# Substitutions in a minibinder against a phage tail assembly protein

The target is a phage tail assembly protein from Negativicutes.

Target sequence: MIIKIKHPLRIQDKEVTELTIDFDKLTGNDFIMAEQEVRAMGDTTPTVFLSMKFQAALAARCLGVPVDDILALPGNDFRSLIVPMTNFLLN

Starting binder sequence: SDYAVDLNDPRQARRFLRKARRFYRRQARRIRRQYGGDEAERLIRQFARDLIALIGFLFAFAGQ

This is the structural model for those sequences.
Amino acid sequence: MIIKIKHPLRIQDKEVTELTIDFDKLTGNDFIMAEQEVRAMGDTTPTVFLSMKFQAALAARCLGVPVDDILALPGNDFRSLIVPMTNFLLN
Amino acid sequence: SDYAVDLNDPRQARRFLRKARRFYRRQARRIRRQYGGDEAERLIRQFARDLIALIGFLFAFAGQ
């Protein structure tokens, strides 16, 4: 799946405006590591899937970038990512 | 699979909201199985508030 953003994100020394996310390649380990990262930030939400920090961490794992790069996206670009992430997680 | 959804499209928005309602019902059933009555109700209310807030955020920017 390709997500278009206006403000480029730096991935592997390239500035990109098209984010490629393959949801089918996510494993249980990806979910566990994303949860651990969010808990380390101090998030104690019982329903981790509703945390936008968790969704950002999971997306960061898909893209191979630090979660802070996702969290620093402008609001509209961040929402453009969180919409499909939420749609995936609601299954 | 492709999880793209256009929340400005009323048909896609309705489908997304039906999916969210099914997800809520599934999680509420899971919570009732795992917890006692009063504790389950508290957790379900918190879960509902968090889900509604997330959906509200996603739709607040759909028209921007």

All structures and outcomes here come from computed predictions of the interface, and none from measurements of binding.

Trial 1. How does the starting design fare with F23L in its first helix and L54I in its second? Result: The pair is predicted to be harmful. Binder Leu23 keeps the contact that phenylalanine makes with target Leu90 and adds Phe49 and Leu50, while binder Ile54 stays against target Leu50 and Met52 and adds Ser51. However, binder Arg26 loses its hydrogen bonds to the target backbone at Leu90 and Asn91. Touching more residues need not mean a better fit.

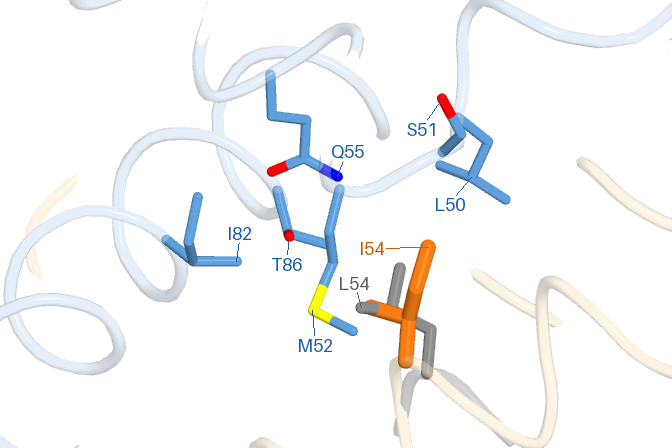
L54I is shown near target Leu50, Ser51 and Met52, with the old side chain gray, the new one orange and target residues blue. Only one of the repeated predictions is pictured each time, with dashes for its possible hydrogen bonds; the text follows the consensus of the predictions, so the two can differ.

Trial 2. What happens when the starting design takes L54Q alone? Result: The calculation disfavors it. Binder Leu54 rests against target Leu50 and Met52, whereas glutamine gives up that packing and forms hydrogen bonds with target Gln55 and Thr86. The new bonds probably fail to repay the cost of placing a polar amide beside hydrophobic side chains.

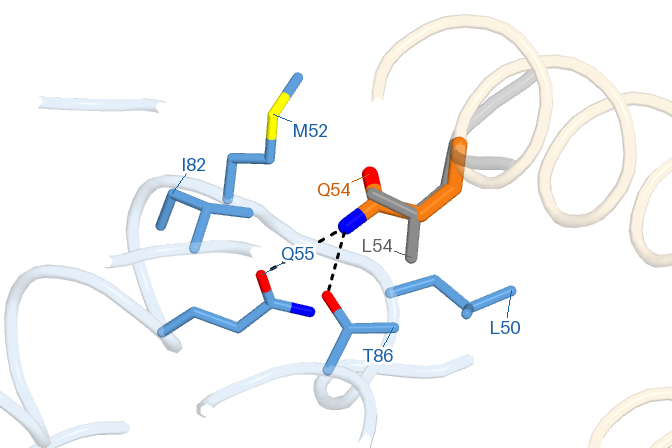
L54Q is shown with target Leu50, Met52, Gln55 and Thr86.

Trial 3. What is the effect of combining Y3W, K19Q and F61L? Result: Together they are disfavored. Binder Trp3 keeps the tyrosine's contacts and adds target Asn91. Binder Gln19 still bonds to Asn91 but lacks the longer lysine's hydrogen bonds to target Asn87, and binder Leu61 touches target Arg79 without the earlier backbone hydrogen bond. These lost bonds may explain the outcome, though no single substitution can be blamed.

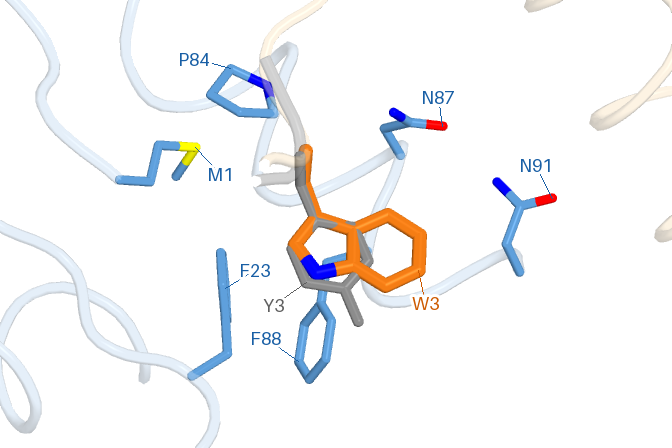
Y3W is shown with target Phe23, Asn87, Phe88 and Asn91.

Trial 4. How does the design respond to Y3T with F16W? Result: This combination is predicted to be very harmful. In the binder's opening loop, Tyr3 lies against target Phe23, Asn87 and Phe88 and makes a backbone hydrogen bond to Asn87. Threonine retains only the Phe23 contact, plausibly because it is too short to span this aromatic patch. Binder Trp16 keeps target Thr86 and Asn87 but loses Leu90.

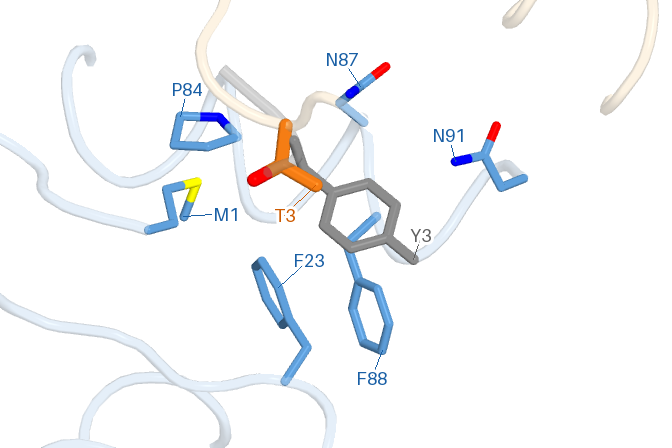
Y3T appears beside target Phe23, Asn87 and Phe88.

Trial 5. What follows from L58N and A60M, around the end of the binder's second helix? Result: The pair is predicted to be helpful, and both are carried forward. Binder Asn58 gives up leucine's contact with target Ile82, keeps Val83 and Thr86, and adds a hydrogen bond to Thr86, whose hydroxyl suits an amide partner. The backbones of binder Asn58 and Met60 now bond to target Arg79, and binder Phe57 picks up Ile82. This polar network may account for the gain, but the two substitutions cannot be judged separately.

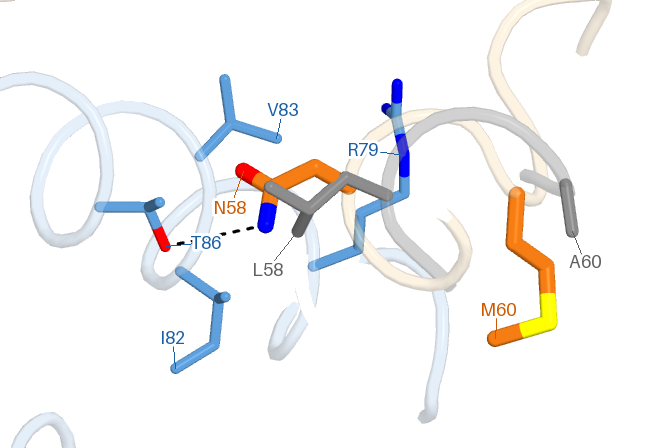
L58N and A60M are shown with target Arg79, Ile82, Val83 and Thr86.

Trial 6. How do S1H and L7M affect the best design so far? Result: They are strongly disfavored. Binder His1 keeps a backbone hydrogen bond to target Asp24 but trades serine's side-chain bond for packing. Binder Leu7 sits against target Val83, which methionine only grazes, and binder Met60 loses its bond to target Arg79. Branched leucine may fit this small hydrophobic spot better than a flexible, unbranched chain.

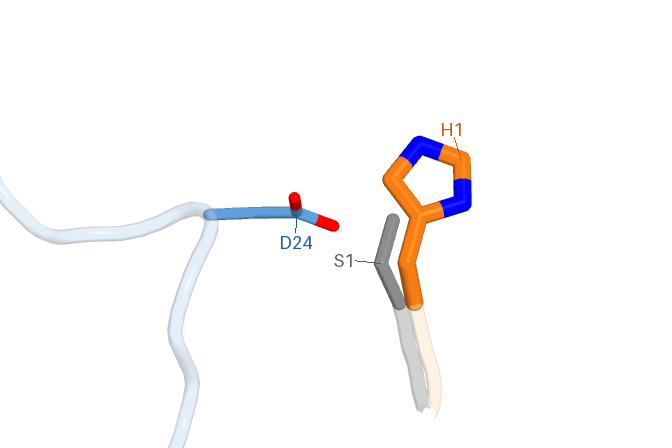
S1H is shown next to target Asp24.

Trial 7. What does F16L do on its own? Result: It is predicted to be harmless, with no clear gain, and is not kept. Binder Phe16, in the first helix, touches target Thr86, Asn87 and Leu90, while the smaller leucine reaches only Asn87. Binder Tyr3 meanwhile gains contact with target Asp24 and Pro84, including a hydrogen bond to Asp24, which may offset the loss.

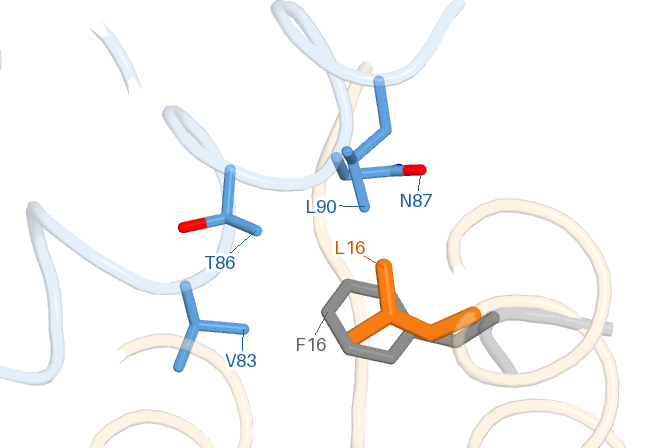
F16L is shown with target Val83, Thr86, Asn87 and Leu90.

Trial 8. Where do D2W and F23H leave the design? Result: The calculation disfavors the pair. Binder Asp2 hardly meets the target, whereas tryptophan lies against target Phe23 and Phe88. On the binder's first helix, His23 keeps target Leu90 but loses Phe49, and binder Ser1 loses its side-chain bond to target Asp24. Histidine may be too polar for the hydrophobic surface it faces, though its effect is not isolated.

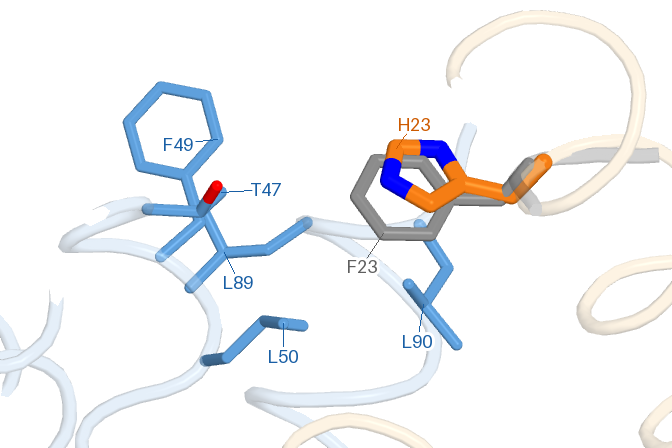
F23H appears with target Phe49, Leu50 and Leu90.

Trial 9. What is predicted for D2E with F57V? Result: The two together are predicted to be harmful. Binder Phe57 spans target Met52, Phe78, Arg79 and Ile82, but valine reaches only Met52. Binder Glu2, like aspartate, remains marginal. Contacts appear elsewhere, including a hydrogen bond from binder Asp50 to target Thr47, while binder Ser1 and Met60 lose hydrogen bonding. Removal of the broad aromatic contact is the likeliest cause.

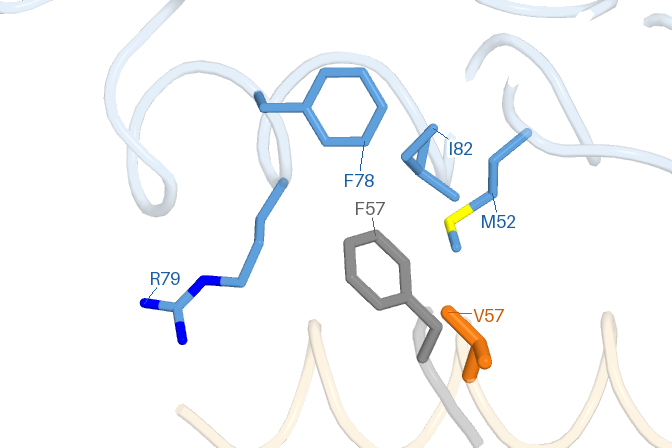
F57V is shown with target Met52, Phe78, Arg79 and Ile82.

Trial 10. How do the neighboring substitutions N58Y and F59W fare? Result: They are heavily disfavored. Binder Tyr58 still bonds to target Thr86 and adds contact with Ile82, but binder positions 58 and 60 lose their backbone bonds to target Arg79. Binder Leu54 also leaves Thr86, and binder Phe57 leaves Ile82. Binder Phe59 only brushes Arg79, and tryptophan finds no lasting partner. The added bulk may push neighboring residues out of place.

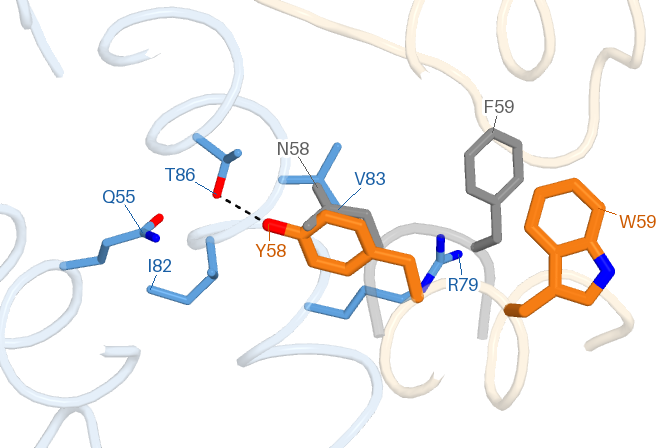
N58Y and F59W are shown with target Arg79, Ile82, Val83 and Thr86.

Trial 11. What comes of Q27H, in the binder's first helix? Result: It is favored by the calculation and joins L58N and A60M in the best design so far. Neither glutamine nor histidine makes a lasting contact with the target here. Binder Tyr3 gains contact with target Asn91, while binder Phe16 and Arg26 lose their interactions with target Leu90. These contacts do not explain the improvement.

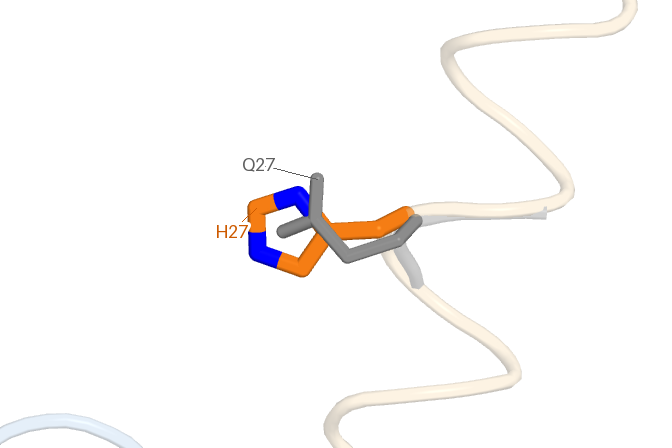
Q27H is shown with no target residue near enough to draw.

Trial 12. What happens with F23Y, L54A and F57W together? Result: The set is predicted to be very harmful. Binder Tyr23 preserves the contacts with target Leu50 and Leu90. Binder Ala54, however, keeps only target Leu50, losing Met52 and Thr86, and binder Trp57 keeps only target Met52. Despite new hydrogen bonds elsewhere, binder Asn58 and Met60 both let go of target Arg79. Alanine is probably too small and tryptophan the wrong shape, though their effects are entangled.

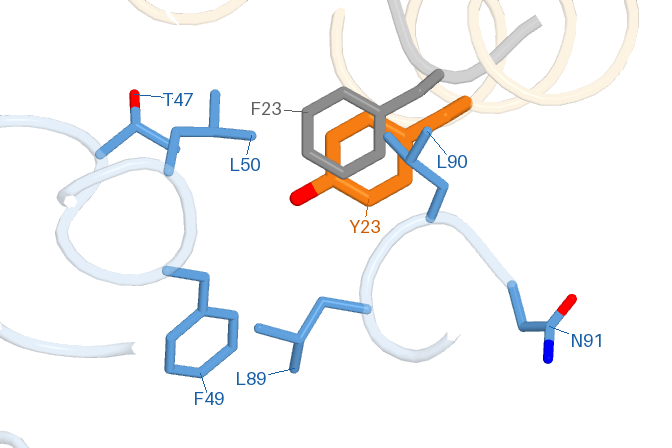
F23Y appears with target Phe49, Leu50 and Leu90.

Trial 13. How does L54Q fare now that the binder carries His27, Asn58 and Met60? Result: The calculation strongly disfavors it. Glutamine again bonds to target Gln55 and Thr86, and this time keeps Leu50, but it loses leucine's packing against target Met52 and Thr86. Binder Tyr3 and Lys19 also lose packing with target Asn91, as does binder Phe57 with target Arg79. Both trials of this lone substitution suggest that hydrophobic fit matters more here than added hydrogen bonds.

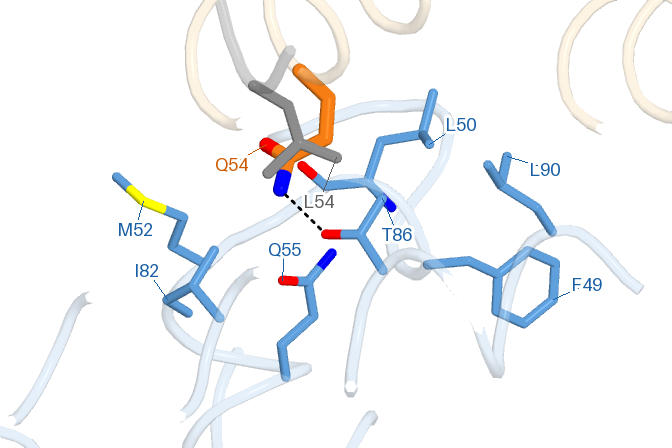
L54Q is shown among target Leu50, Met52, Gln55, Ile82 and Thr86.

Trial 14. What is the effect of Y3L alone? Result: It is predicted to be harmful. Binder Leu3 keeps contact with target Phe23 and Phe88 and the backbone bond to Asn87, but lacks tyrosine's packing against target Asn87 and Asn91. Binder Met60 also loses its bond to target Arg79. Hydrophobicity alone seems insufficient where tyrosine's flat ring can cover both aromatic and amide side chains.

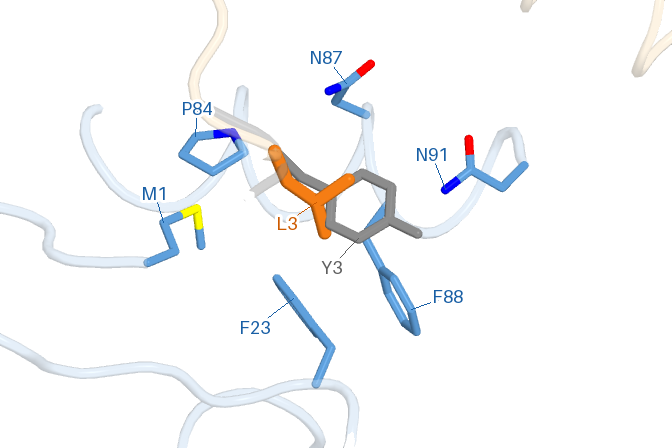
Y3L is shown with target Phe23, Asn87, Phe88 and Asn91.

Trial 15. How does the design respond to R21L and G56R, one in each helix? Result: The pair comes out as harmless in the prediction, leaving the design about level, and is not carried forward. Neither binder position holds a contact with the target before or after, which probably explains the tolerance. Shifts elsewhere, such as binder Phe61 meeting target Asn76 and Arg79, bring no clear benefit.

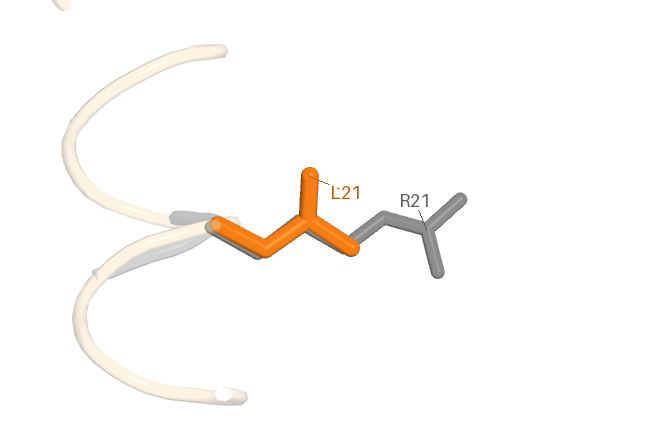
R21L is shown without target residues, since none lies close enough.

Trial 16. What do A20K, F47L and N58A do in combination? Result: They are disfavored. Where binder Ala20 just brushes target Leu90, lysine lies against Thr86 and Leu90 and bonds to Asn87 and the Leu90 backbone. However, binder Val5 loses contact with target Asn87, and binder Lys19 loses its bond to that residue's backbone. Binder Leu47 keeps target Thr47 but loses Leu50. Binder Ala58 retains only the backbone bond to target Arg79, so losing asparagine's hold on target Val83 and Thr86 may contribute.

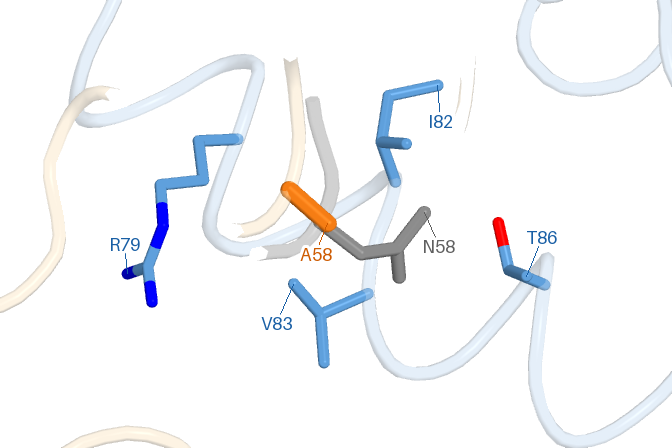
N58A appears with target Arg79, Val83 and Thr86.

Trial 17. What is predicted for L43Q, F47L and A62L? Result: The calculation favors the set, and all three are carried forward. Binder position 43 has no lasting target contact in either form, and position 62 loses a faint one with target Asn76. Binder Leu47 only grazes target Thr47 and Leu50, where phenylalanine packs, while binder Phe23 gains Thr47. The contacts do not readily explain the gain, and no one substitution can take the credit.

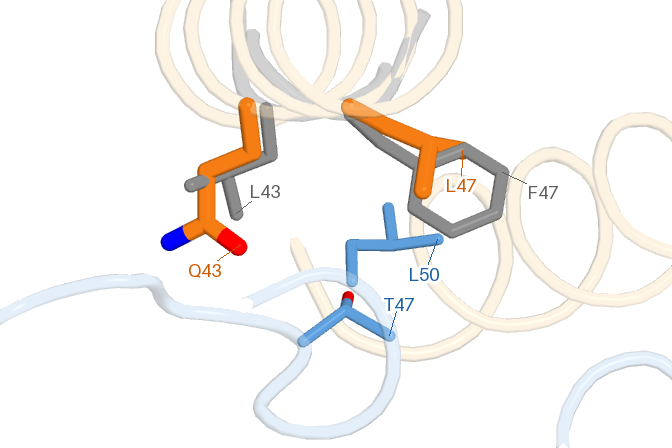
F47L and L43Q are shown with target Thr47 and Leu50.

Trial 18. How does L7R affect the best design so far? Result: It is predicted to be very harmful. Binder Leu7 rests on target Val83, whereas arginine only skims Val83 and Arg79. Binder Tyr3 loses its backbone bond to target Asn87, binder Phe16 loses contact with the same residue, and binder Met60 releases target Arg79. A charged side chain probably suits the valine poorly, and the target's nearby arginine may repel it.

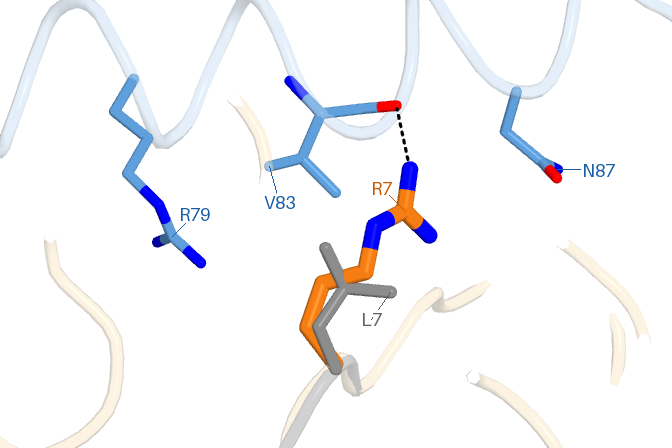
L7R is shown with target Arg79, Val83 and Asn87.

Trial 19. What follows from L7H, F57W and L62N? Result: The combination is strongly disfavored. The binder cannot be placed reliably on the target, so its new contacts are unknown. Beforehand, binder Leu7 covers target Val83, binder Phe57 covers target Met52, Phe78, Arg79 and Ile82, and binder Leu62 has no stable partner. Disturbing both packing sites at once is a plausible cause, in line with earlier trials.

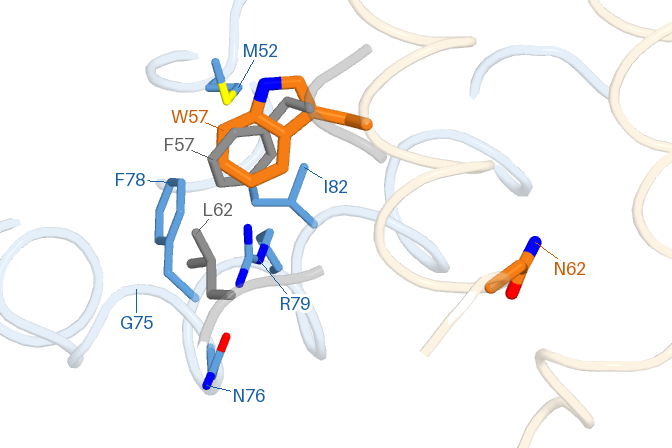
F57W and L62N are shown with target Met52, Asn76, Phe78, Arg79 and Ile82.

The best design overall comes from trial 17 and carries Q27H, L43Q, F47L, L58N, A60M and A62L. It is strongly favored over the starting design, and its interface is predicted with confidence.

Final binder sequence: SDYAVDLNDPRQARRFLRKARRFYRRHARRIRRQYGGDEAERQIRQLARDLIALIGFNFMFLGQ

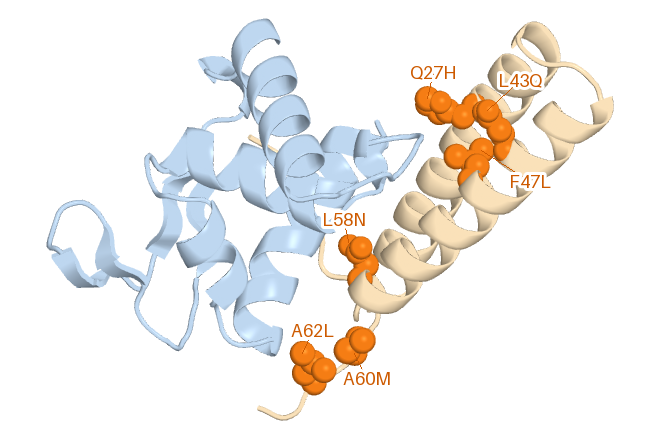
The whole final complex is shown with the target pale blue, the binder pale orange and the side chains that differ from the start as orange spheres.

Against this target, the predictions favor hydrophobic side chains of well-matched size and shape. The clearest cases, each tested by a lone substitution, are binder Leu54 against target Leu50, Met52 and Thr86, binder Leu7 against target Val83, and binder Tyr3 across target Phe23, Asn87 and Phe88. Combined substitutions also support keeping binder Phe57 against target Met52, Phe78, Arg79 and Ile82, and, less directly, binder Phe23 against target Phe49, Leu50 and Leu90.

Around this packing, the predictions favor specific hydrogen bonds. A compact amide at binder position 58 pairs with target Thr86, while binder Lys19 and the Tyr3 backbone hold target Asn87. The backbones of binder Asn58 and Met60 engage target Arg79, and the Met60 bond disappears in many disfavored designs. There is more latitude at binder positions 16 and 47, where leucine can be accommodated, and at 21 and 56. Positions without lasting target contact can still matter, as binder His27 shows.

The predictions disfavor glutamine at binder position 54, arginine at 7 and a smaller side chain at 3. They also disfavor the tested combinations that shrink or enlarge binder Phe57 or Asn58. In these calculations, extra contacts or hydrogen bonds seldom make up for disturbing the packing at these central positions.